Client: My target is a DUF5615 domain-containing protein from Haloferacales: MFGEFTEDAELLAWCGEHGVALMTNNARDFEELHREIDHAGLLLYYDQNRPDEDPEGLARVVDEVFTQYGATDIENEVVDLDEWYDWLHG

My starting binder is this nanobody: EVQLVESGGGVVQPGGSLRLSCAASGFSFRTAFMYWYRQAAGIERELIARIPPNEFADYVDSVKGRFTISRDNSENTMYLQMNSLRAEDTGLYYCAARFWDLSGGGREEYWGQGTLVTVSS

Predicted complex (target, then binder):
Amino acid sequence: MFGEFTEDAELLAWCGEHGVALMTNNARDFEELHREIDHAGLLLYYDQNRPDEDPEGLARVVDEVFTQYGATDIENEVVDLDEWYDWLHG
Amino acid sequence: EVQLVESGGGVVQPGGSLRLSCAASGFSFRTAFMYWYRQAAGIERELIARIPPNEFADYVDSVKGRFTISRDNSENTMYLQMNSLRAEDTGLYYCAARFWDLSGGGREEYWGQGTLVTVSS
Repeated sequence: MFGEFTEDAELLAWCGEHGVALMTNNARDFEELHREIDHAGLLLYYDQNRPDEDPEGLARVVDEVFTQYGATDIENEVVDLDEWYDWLHG
Repeated sequence: EVQLVESGGGVVQPGGSLRLSCAASGFSFRTAFMYWYRQAAGIERELIARIPPNEFADYVDSVKGRFTISRDNSENTMYLQMNSLRAEDTGLYYCAARFWDLSGGGREEYWGQGTLVTVSS
């Protein structure tokens, strides 16, 4: 069995190879990895309760991000979904 | 190191205009939300405008229609065009950005040193 860091790195690389942004709340592991691995965008949400407490709000945030960004705009970048959430609901 | 440097403040008569700049470095400006705050004497800092990376800005009612925030992601610079200035606009103007503290301390805000705007006759 591979360790969690190995699985995270493999996941981010796979997403990059397939041009798919990766959404996660595991900011600590992925913010370090994102600087070492080419990827198609890293969408971080830091409030781990948000998917359960406001799934429709989170879905609107993700939709807004993909409305505003082209694929190359977020390549190798971190997008803060909590900031976008505050923007849409504040 | 995150650095935010405001400039463009000064003394102007009521009805006048000023354009503030915020030069940013030490973080990924292109994907960051940026903010303008102001602080009048004896009052807490108040948020007056915010701008997403690639979206239209949002303003508090007191400046809407008079102030315009903009950004140039290629220059890592944010601007605040202030028109129709009033005496109550006098104060210290700060640009800001917010980042998550990876040490688990929550979200932190980074501020510039501020640039002073004085509206007086």

Where does it sit?

Consultant: Across target helices and strands that mix acidic residues, including Glu31, Glu77, Asp80 and Glu83, with hydrophobic ones such as Leu44, Val78, Trp84 and Trp87. Every structure and change in binding here is a prediction, not a measurement. Numbering is sequential along each chain, without an antibody scheme, and all mutations are in the binder.

Client: Is binding enhanced by arginine 30 to isoleucine with arginine 107 to threonine?

Consultant: Yes, predicted binding is enhanced, and this becomes the running best. Position 30 trades target Asp73 for packing against Glu77 and a backbone hydrogen bond to Tyr69. Position 107 gives up salt bridges to target Asp80 and Glu83 but hydrogen-bonds to Asp80. Acidic surfaces apparently do not always favor arginine.

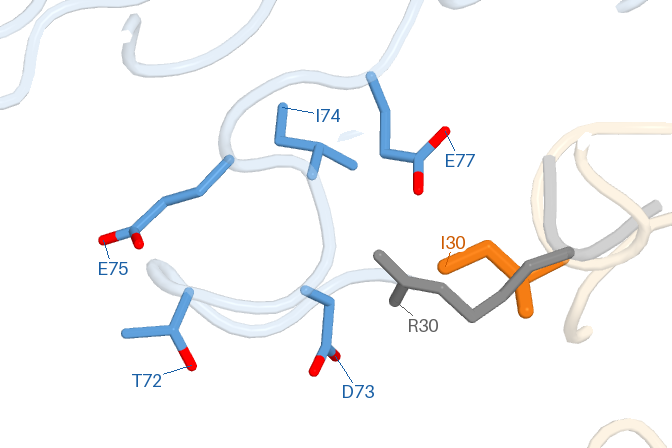
Arginine 30 to isoleucine near target Asp73 and Glu77, with the old side chain gray, the new orange and target residues blue. The close-ups each come from a single predicted structure, whose polar contacts are dashed; a bond that most other predictions lack is treated as absent in the text.

Client: True or false: phenylalanine 33 to asparagine, phenylalanine 56 to methionine and threonine 107 to histidine would boost affinity.

Consultant: False; predicted affinity falls sharply, and no reliable pose emerges. Binder Phe33 normally rests against target Glu83, Trp84 and Trp87. A small polar asparagine probably covers those rings poorly, though the other mutations may contribute.

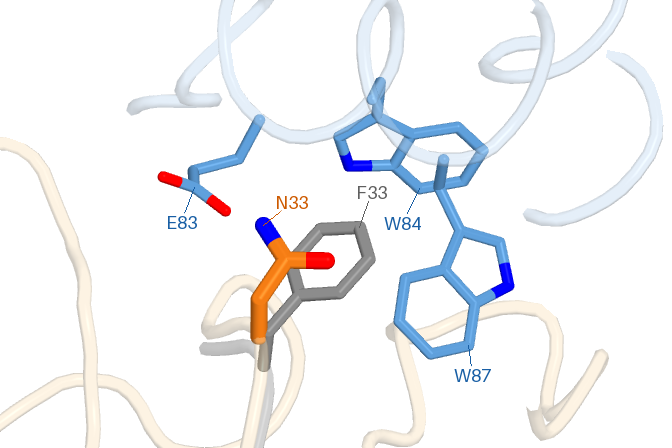
Phenylalanine 33 to asparagine, with target Glu83, Trp84 and Trp87.

Client: Should I avoid phenylalanine 33 to glutamate, tyrosine 35 to lysine and proline 53 to alanine?

Consultant: Yes, computed binding drops steeply, leaving the placement uncertain. In the running best, binder Tyr35 hydrogen-bonds to target Glu83, and binder Pro53 meets target Tyr69 and Trp84. This step replaces both and risks repulsion between position 33 and target Glu83.

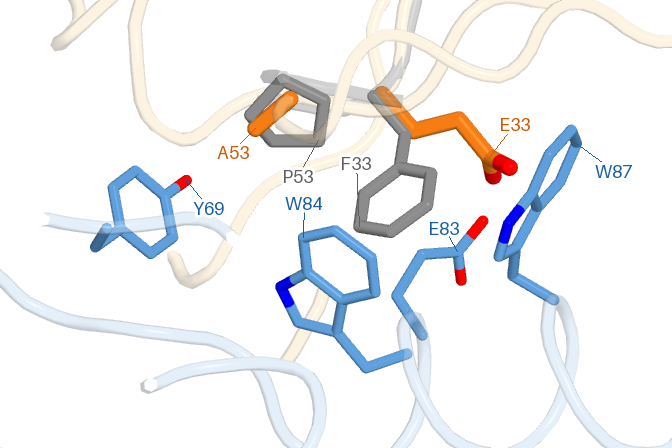
Phenylalanine 33 to glutamate and proline 53 to alanine, overlaid on the earlier pose by target Tyr69, Glu83, Trp84 and Trp87.

Client: Might phenylalanine 33 to tyrosine, glutamate 55 to serine and phenylalanine 99 to histidine give poorer binding?

Consultant: Yes, far poorer binding is expected, with no trustworthy pose. Binder positions 55 and 99 have little target contact, so suspicion falls on the added hydroxyl at 33, although 99 could matter for loop shape.

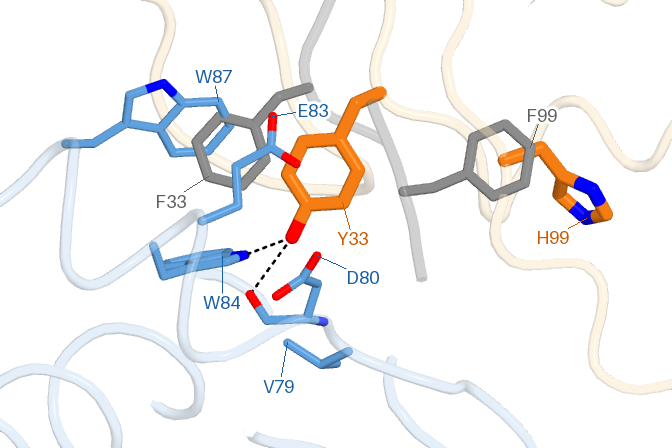
Phenylalanine 33 to tyrosine and phenylalanine 99 to histidine, with target Asp80, Glu83, Trp84 and Trp87.

Client: Do asparagine 54 to arginine, alanine 57 to methionine and leucine 102 to valine sacrifice binding strength?

Consultant: Yes, modelled strength is sacrificed. Binder Arg54 gains a salt bridge to target Asp73, but position 102 leaves target Glu31, His34 and Val78 for Arg35. Valine may be too short to fill leucine's place.

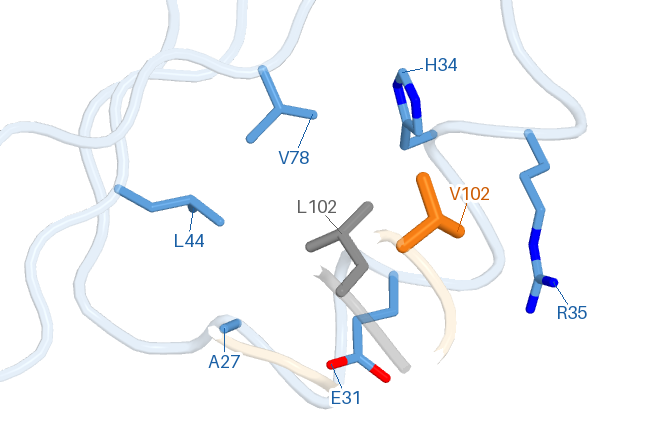
Leucine 102 to valine, with target Glu31, His34, Arg35 and Val78.

Client: Is binding enhanced by threonine 31 to valine, proline 52 to asparagine and asparagine 54 to lysine?

Consultant: Yes, the prediction improves, and all three carry forward. Binder Lys54 hydrogen-bonds to the backbone of target Gln68 and reaches Tyr69, perhaps outweighing position 31's lost hydrogen bond to target Val78. Position 52 stays against the target tryptophans. No mutation earns the credit alone.

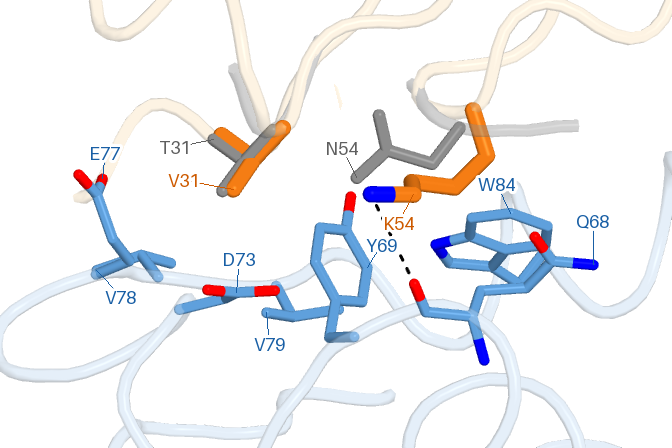
Threonine 31 to valine and asparagine 54 to lysine, with target Gln68, Tyr69, Glu77 and Val78.

Client: True or false: asparagine 52 to proline with tryptophan 100 to phenylalanine would raise affinity.

Consultant: False; computed affinity goes down. The smaller ring at 100 loses target Tyr45, and binder Lys54 loses its hydrogen bond to target Gln68. Proline still meets the target tryptophans, and either mutation could be responsible.

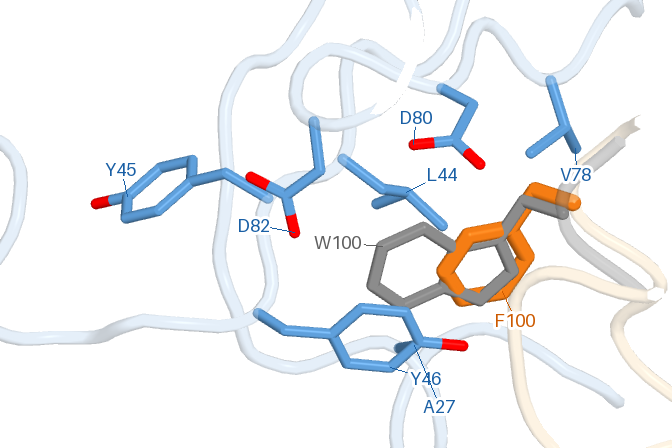
Tryptophan 100 to phenylalanine, with target Leu44, Tyr45, Tyr46 and Val78.

Client: Should tryptophan 100 to phenylalanine with serine 103 to histidine be avoided?

Consultant: No, it boosts predicted binding and becomes the running best. Binder His103 hydrogen-bonds to target Glu31, which serine only grazes. Binder Phe100 gives up target Tyr46 but adds a backbone hydrogen bond to Asp80. Since the previous step also has this phenylalanine, its companion mutation seems decisive.

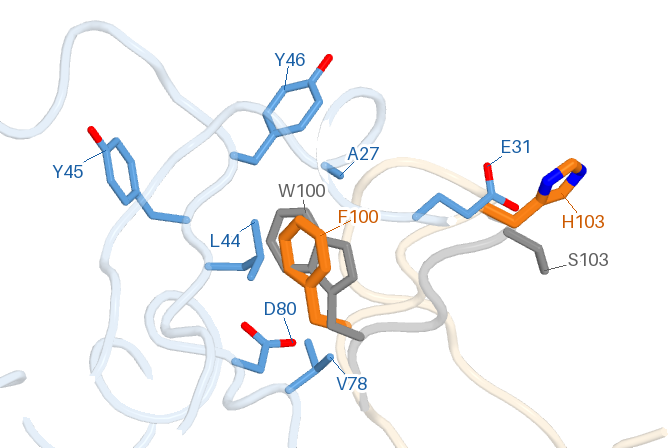
Tryptophan 100 to phenylalanine and serine 103 to histidine, with target Glu31, Tyr46 and Asp80.

Client: Might lysine 54 to asparagine, arginine 98 to glutamate and phenylalanine 100 to glutamine weaken binding?

Consultant: Yes, much weaker binding is expected, without a dependable pose. Binder Arg98 normally forms a salt bridge with target Glu83, so reversing its charge probably causes repulsion. The packing supplied by positions 54 and 100 is also at risk.

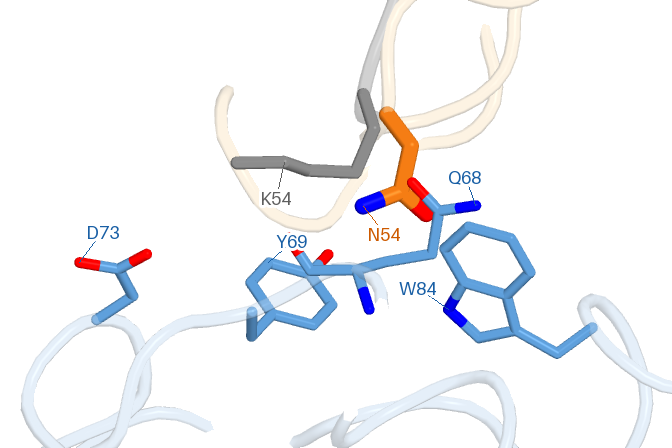
Lysine 54 to asparagine, overlaid on the earlier pose by target Gln68, Tyr69 and Trp84.

Client: Do isoleucine 30 to arginine, lysine 54 to proline and alanine 57 to serine cost binding strength?

Consultant: Yes, the predicted cost is large. Binder Arg30 gains a salt bridge to target Glu77, yet position 54 loses target Tyr69 and its hydrogen bond to Gln68, which proline cannot donate. Binder Phe100's backbone bond to target Asp80 also disappears.

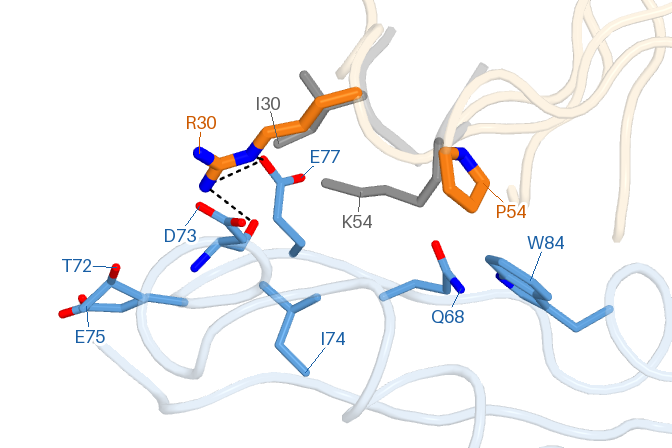
Isoleucine 30 to arginine and lysine 54 to proline, with target Gln68, Asp73 and Glu77.

Client: Is binding enhanced by asparagine 52 to leucine, alanine 57 to serine and threonine 107 to arginine?

Consultant: No, modelled binding is greatly diminished. Binder Arg107 makes salt bridges to target Asp80, Glu83 and Asp86, but binder Phe100 loses target Tyr45 and its backbone bond to Asp80. The long arginine may unsettle its own loop, though the other mutations remain suspects.

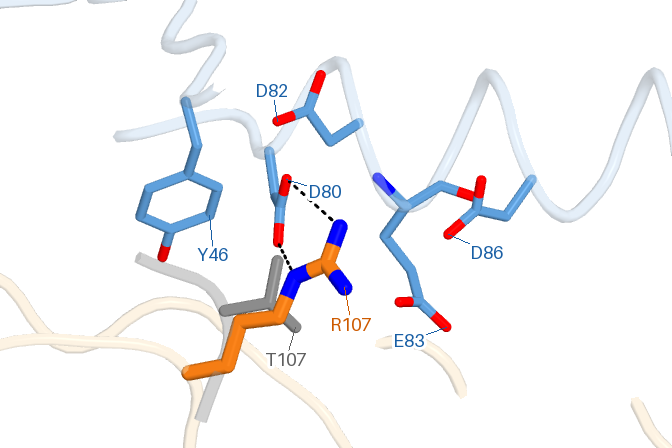
Threonine 107 to arginine, with target Asp80, Glu83 and Asp86.

Client: True or false: lysine 54 to asparagine, phenylalanine 100 to tyrosine and histidine 103 to serine would boost affinity.

Consultant: False; predicted affinity plunges. Each position loses a hydrogen bond: 54 to target Gln68, 100 to target Asp80 and 103 to target Glu31. Asparagine and serine probably lack the reach of the residues they replace.

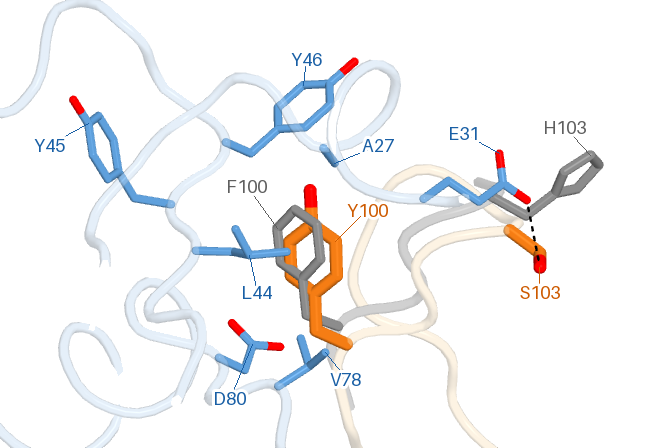
Phenylalanine 100 to tyrosine and histidine 103 to serine, with target Glu31, Tyr45 and Asp80.

Client: Should I avoid valine 31 to proline, arginine 98 to serine and phenylalanine 99 to tyrosine?

Consultant: Yes, computed binding drops heavily, and the binder cannot be placed with confidence. Serine cannot keep the salt bridge to target Glu83, while proline may distort the loop lying against target Glu77 and Val78.

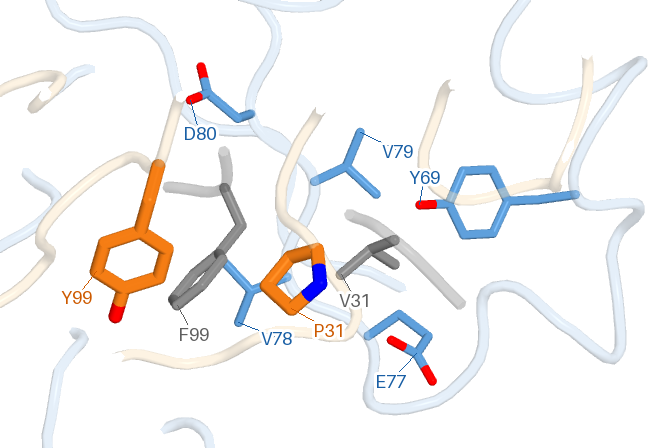
Valine 31 to proline and phenylalanine 99 to tyrosine, with target Glu77, Val78 and Asp80.

Client: Might a variant with valine 31 to isoleucine, phenylalanine 99 to proline and leucine 102 to valine bind more poorly?

Consultant: Yes, far poorer binding is expected. Position 102 loses its hold on target Ala27, Glu31, His34, Leu44 and Val78. The pose shifts, and binder positions 28, 30 and 31 all leave target Glu77. Proline may also reshape the loop carrying 102.

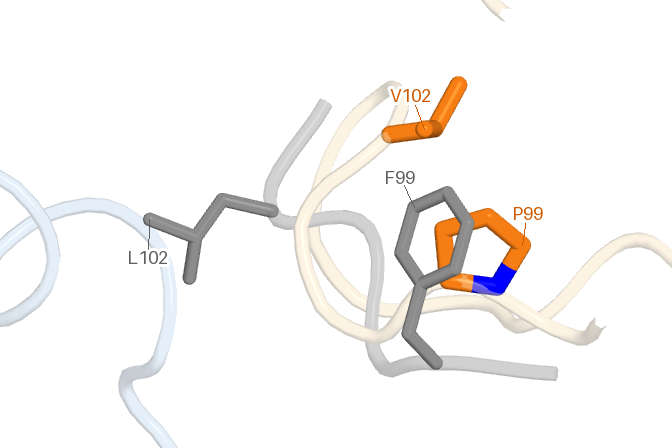
Leucine 102 to valine and phenylalanine 99 to proline, with the old binder overlaid on the new pose and no target residue close enough to draw.

Client: Do glutamate 55 to glycine, phenylalanine 56 to alanine and glutamate 108 to glutamine sacrifice strength?

Consultant: No, predicted strength improves, making this the running best. The contacts do not explain it, since none of these positions does more than brush the target. Removing two negative charges may ease repulsion from its acidic surface.

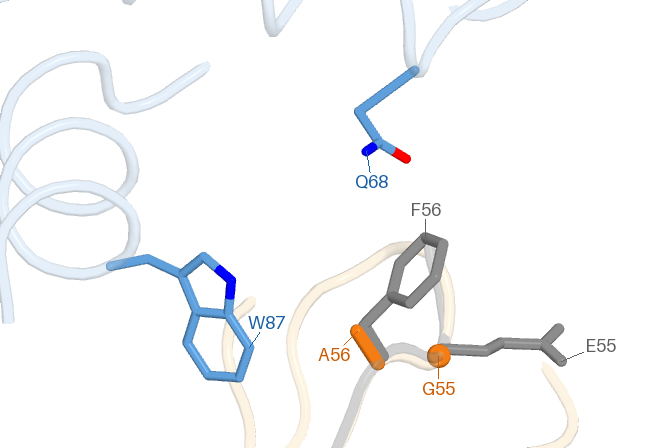
Phenylalanine 56 to alanine and glutamate 55 to glycine, with target Gln68 and Trp87.

Client: Is binding enhanced by lysine 54 to isoleucine with glycine 105 to valine?

Consultant: No, computed binding is diminished. Position 54 keeps target Gln68 and Tyr69, and 105 settles against target Tyr46, but binder Phe100 loses target Val78. Losing lysine's charge or glycine's flexibility might outweigh the added packing.

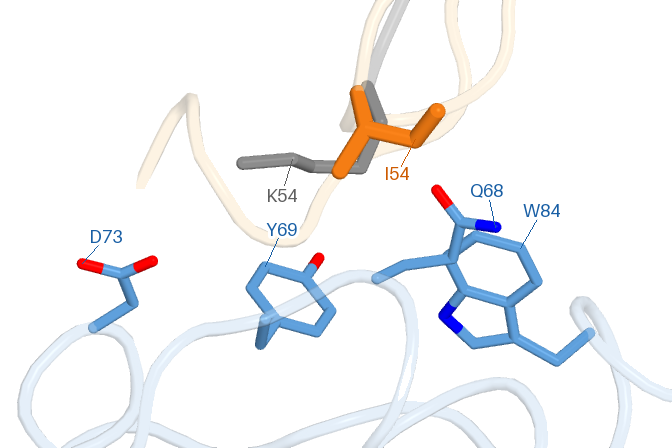
Lysine 54 to isoleucine, with target Gln68, Tyr69 and Asp73.

Client: True or false: valine 31 to tryptophan, phenylalanine 99 to histidine and leucine 102 to asparagine would raise affinity.

Consultant: False; modelled affinity falls a long way. Binder Trp31 reaches target Tyr69, Ile74 and Val79, but neighboring binder Ile30 loses its contacts, suggesting crowding. Binder Asn102 keeps only target Glu31, giving up leucine's hydrophobic packing.

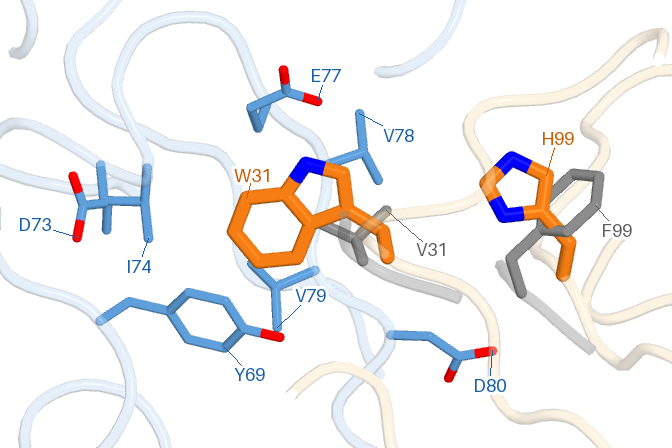
Valine 31 to tryptophan and phenylalanine 99 to histidine, with target Tyr69, Ile74, Glu77 and Val79.

Client: Should phenylalanine 100 to serine with leucine 102 to asparagine be avoided?

Consultant: Yes, predicted binding drops. Serine hydrogen-bonds to target Tyr46 and Asp80, but both positions abandon target Ala27, Leu44 and Val78, and binder His103 loses target Glu31. Polar contacts seem a poor exchange for covering that hydrophobic patch.

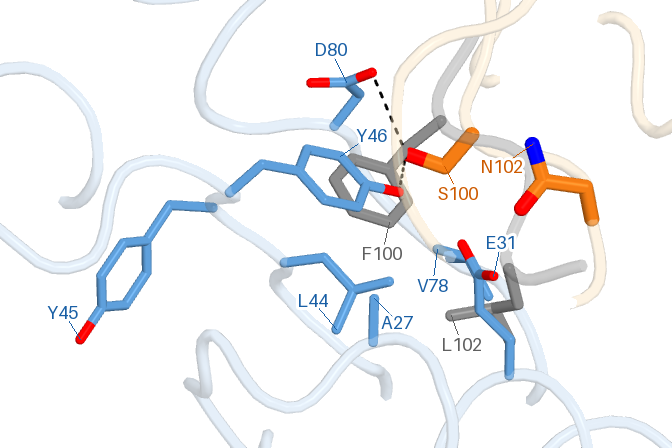
Phenylalanine 100 to serine and leucine 102 to asparagine, with target Ala27, Leu44, Tyr46 and Val78.

Client: Might phenylalanine 100 to tyrosine with leucine 102 to phenylalanine weaken binding?

Consultant: Yes, weaker binding is expected. Binder Phe102 keeps leucine's partners, but binder Tyr100 loses target Tyr45 and the backbone bond to Asp80, as in the earlier step with this tyrosine. Binder His103 also stops packing against target Glu31. The extra bulk may fit poorly.

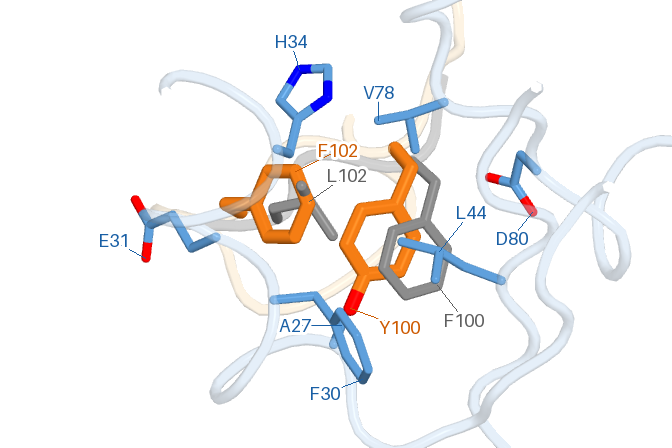
Leucine 102 to phenylalanine and phenylalanine 100 to tyrosine, with target Glu31, His34, Leu44 and Asp80.

Client: Which design comes out best overall?

Consultant: The one from the step that mutates positions 55, 56 and 108: EVQLVESGGGVVQPGGSLRLSCAASGFSFIVAFMYWYRQAAGIERELIARINPKGAADYVDSVKGRFTISRDNSENTMYLQMNSLRAEDTGLYYCAARFFDLHGGGTQEYWGQGTLVTVSS

It differs from the start by carrying Ile30, Val31, Asn52, Lys54, Gly55, Ala56, Phe100, His103, Thr107 and Gln108. Its predicted binding is far better, with moderate confidence in the interface.

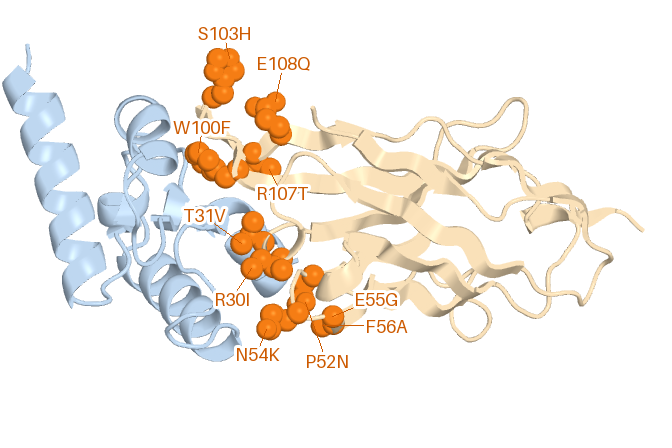
The final complex, with the target pale blue, the binder pale orange and side chains that differ from the start as orange spheres.

Client: So what does this target want from a binder?

Consultant: The predictions favor covering two hydrophobic patches: binder Phe33 against target Trp84 and Trp87, and binder Phe100 and Leu102 over target Ala27, Leu44 and Val78. Around them, they favor polar partners for the target's acids: binder Arg98 and Tyr35 for Glu83, binder His103 for Glu31, and binder Thr107 for Asp80. Modest aliphatic residues at binder positions 30 and 31, lysine at 54 and fewer glutamates also appear helpful.

Because the mutations come in groups, these preferences are inferences. The predictions disfavor variants that replace binder Phe33 or Arg98, shorten Leu102, put polar side chains at 100, or restore arginine at 30 or 107, where extra salt bridges come with lost contacts elsewhere.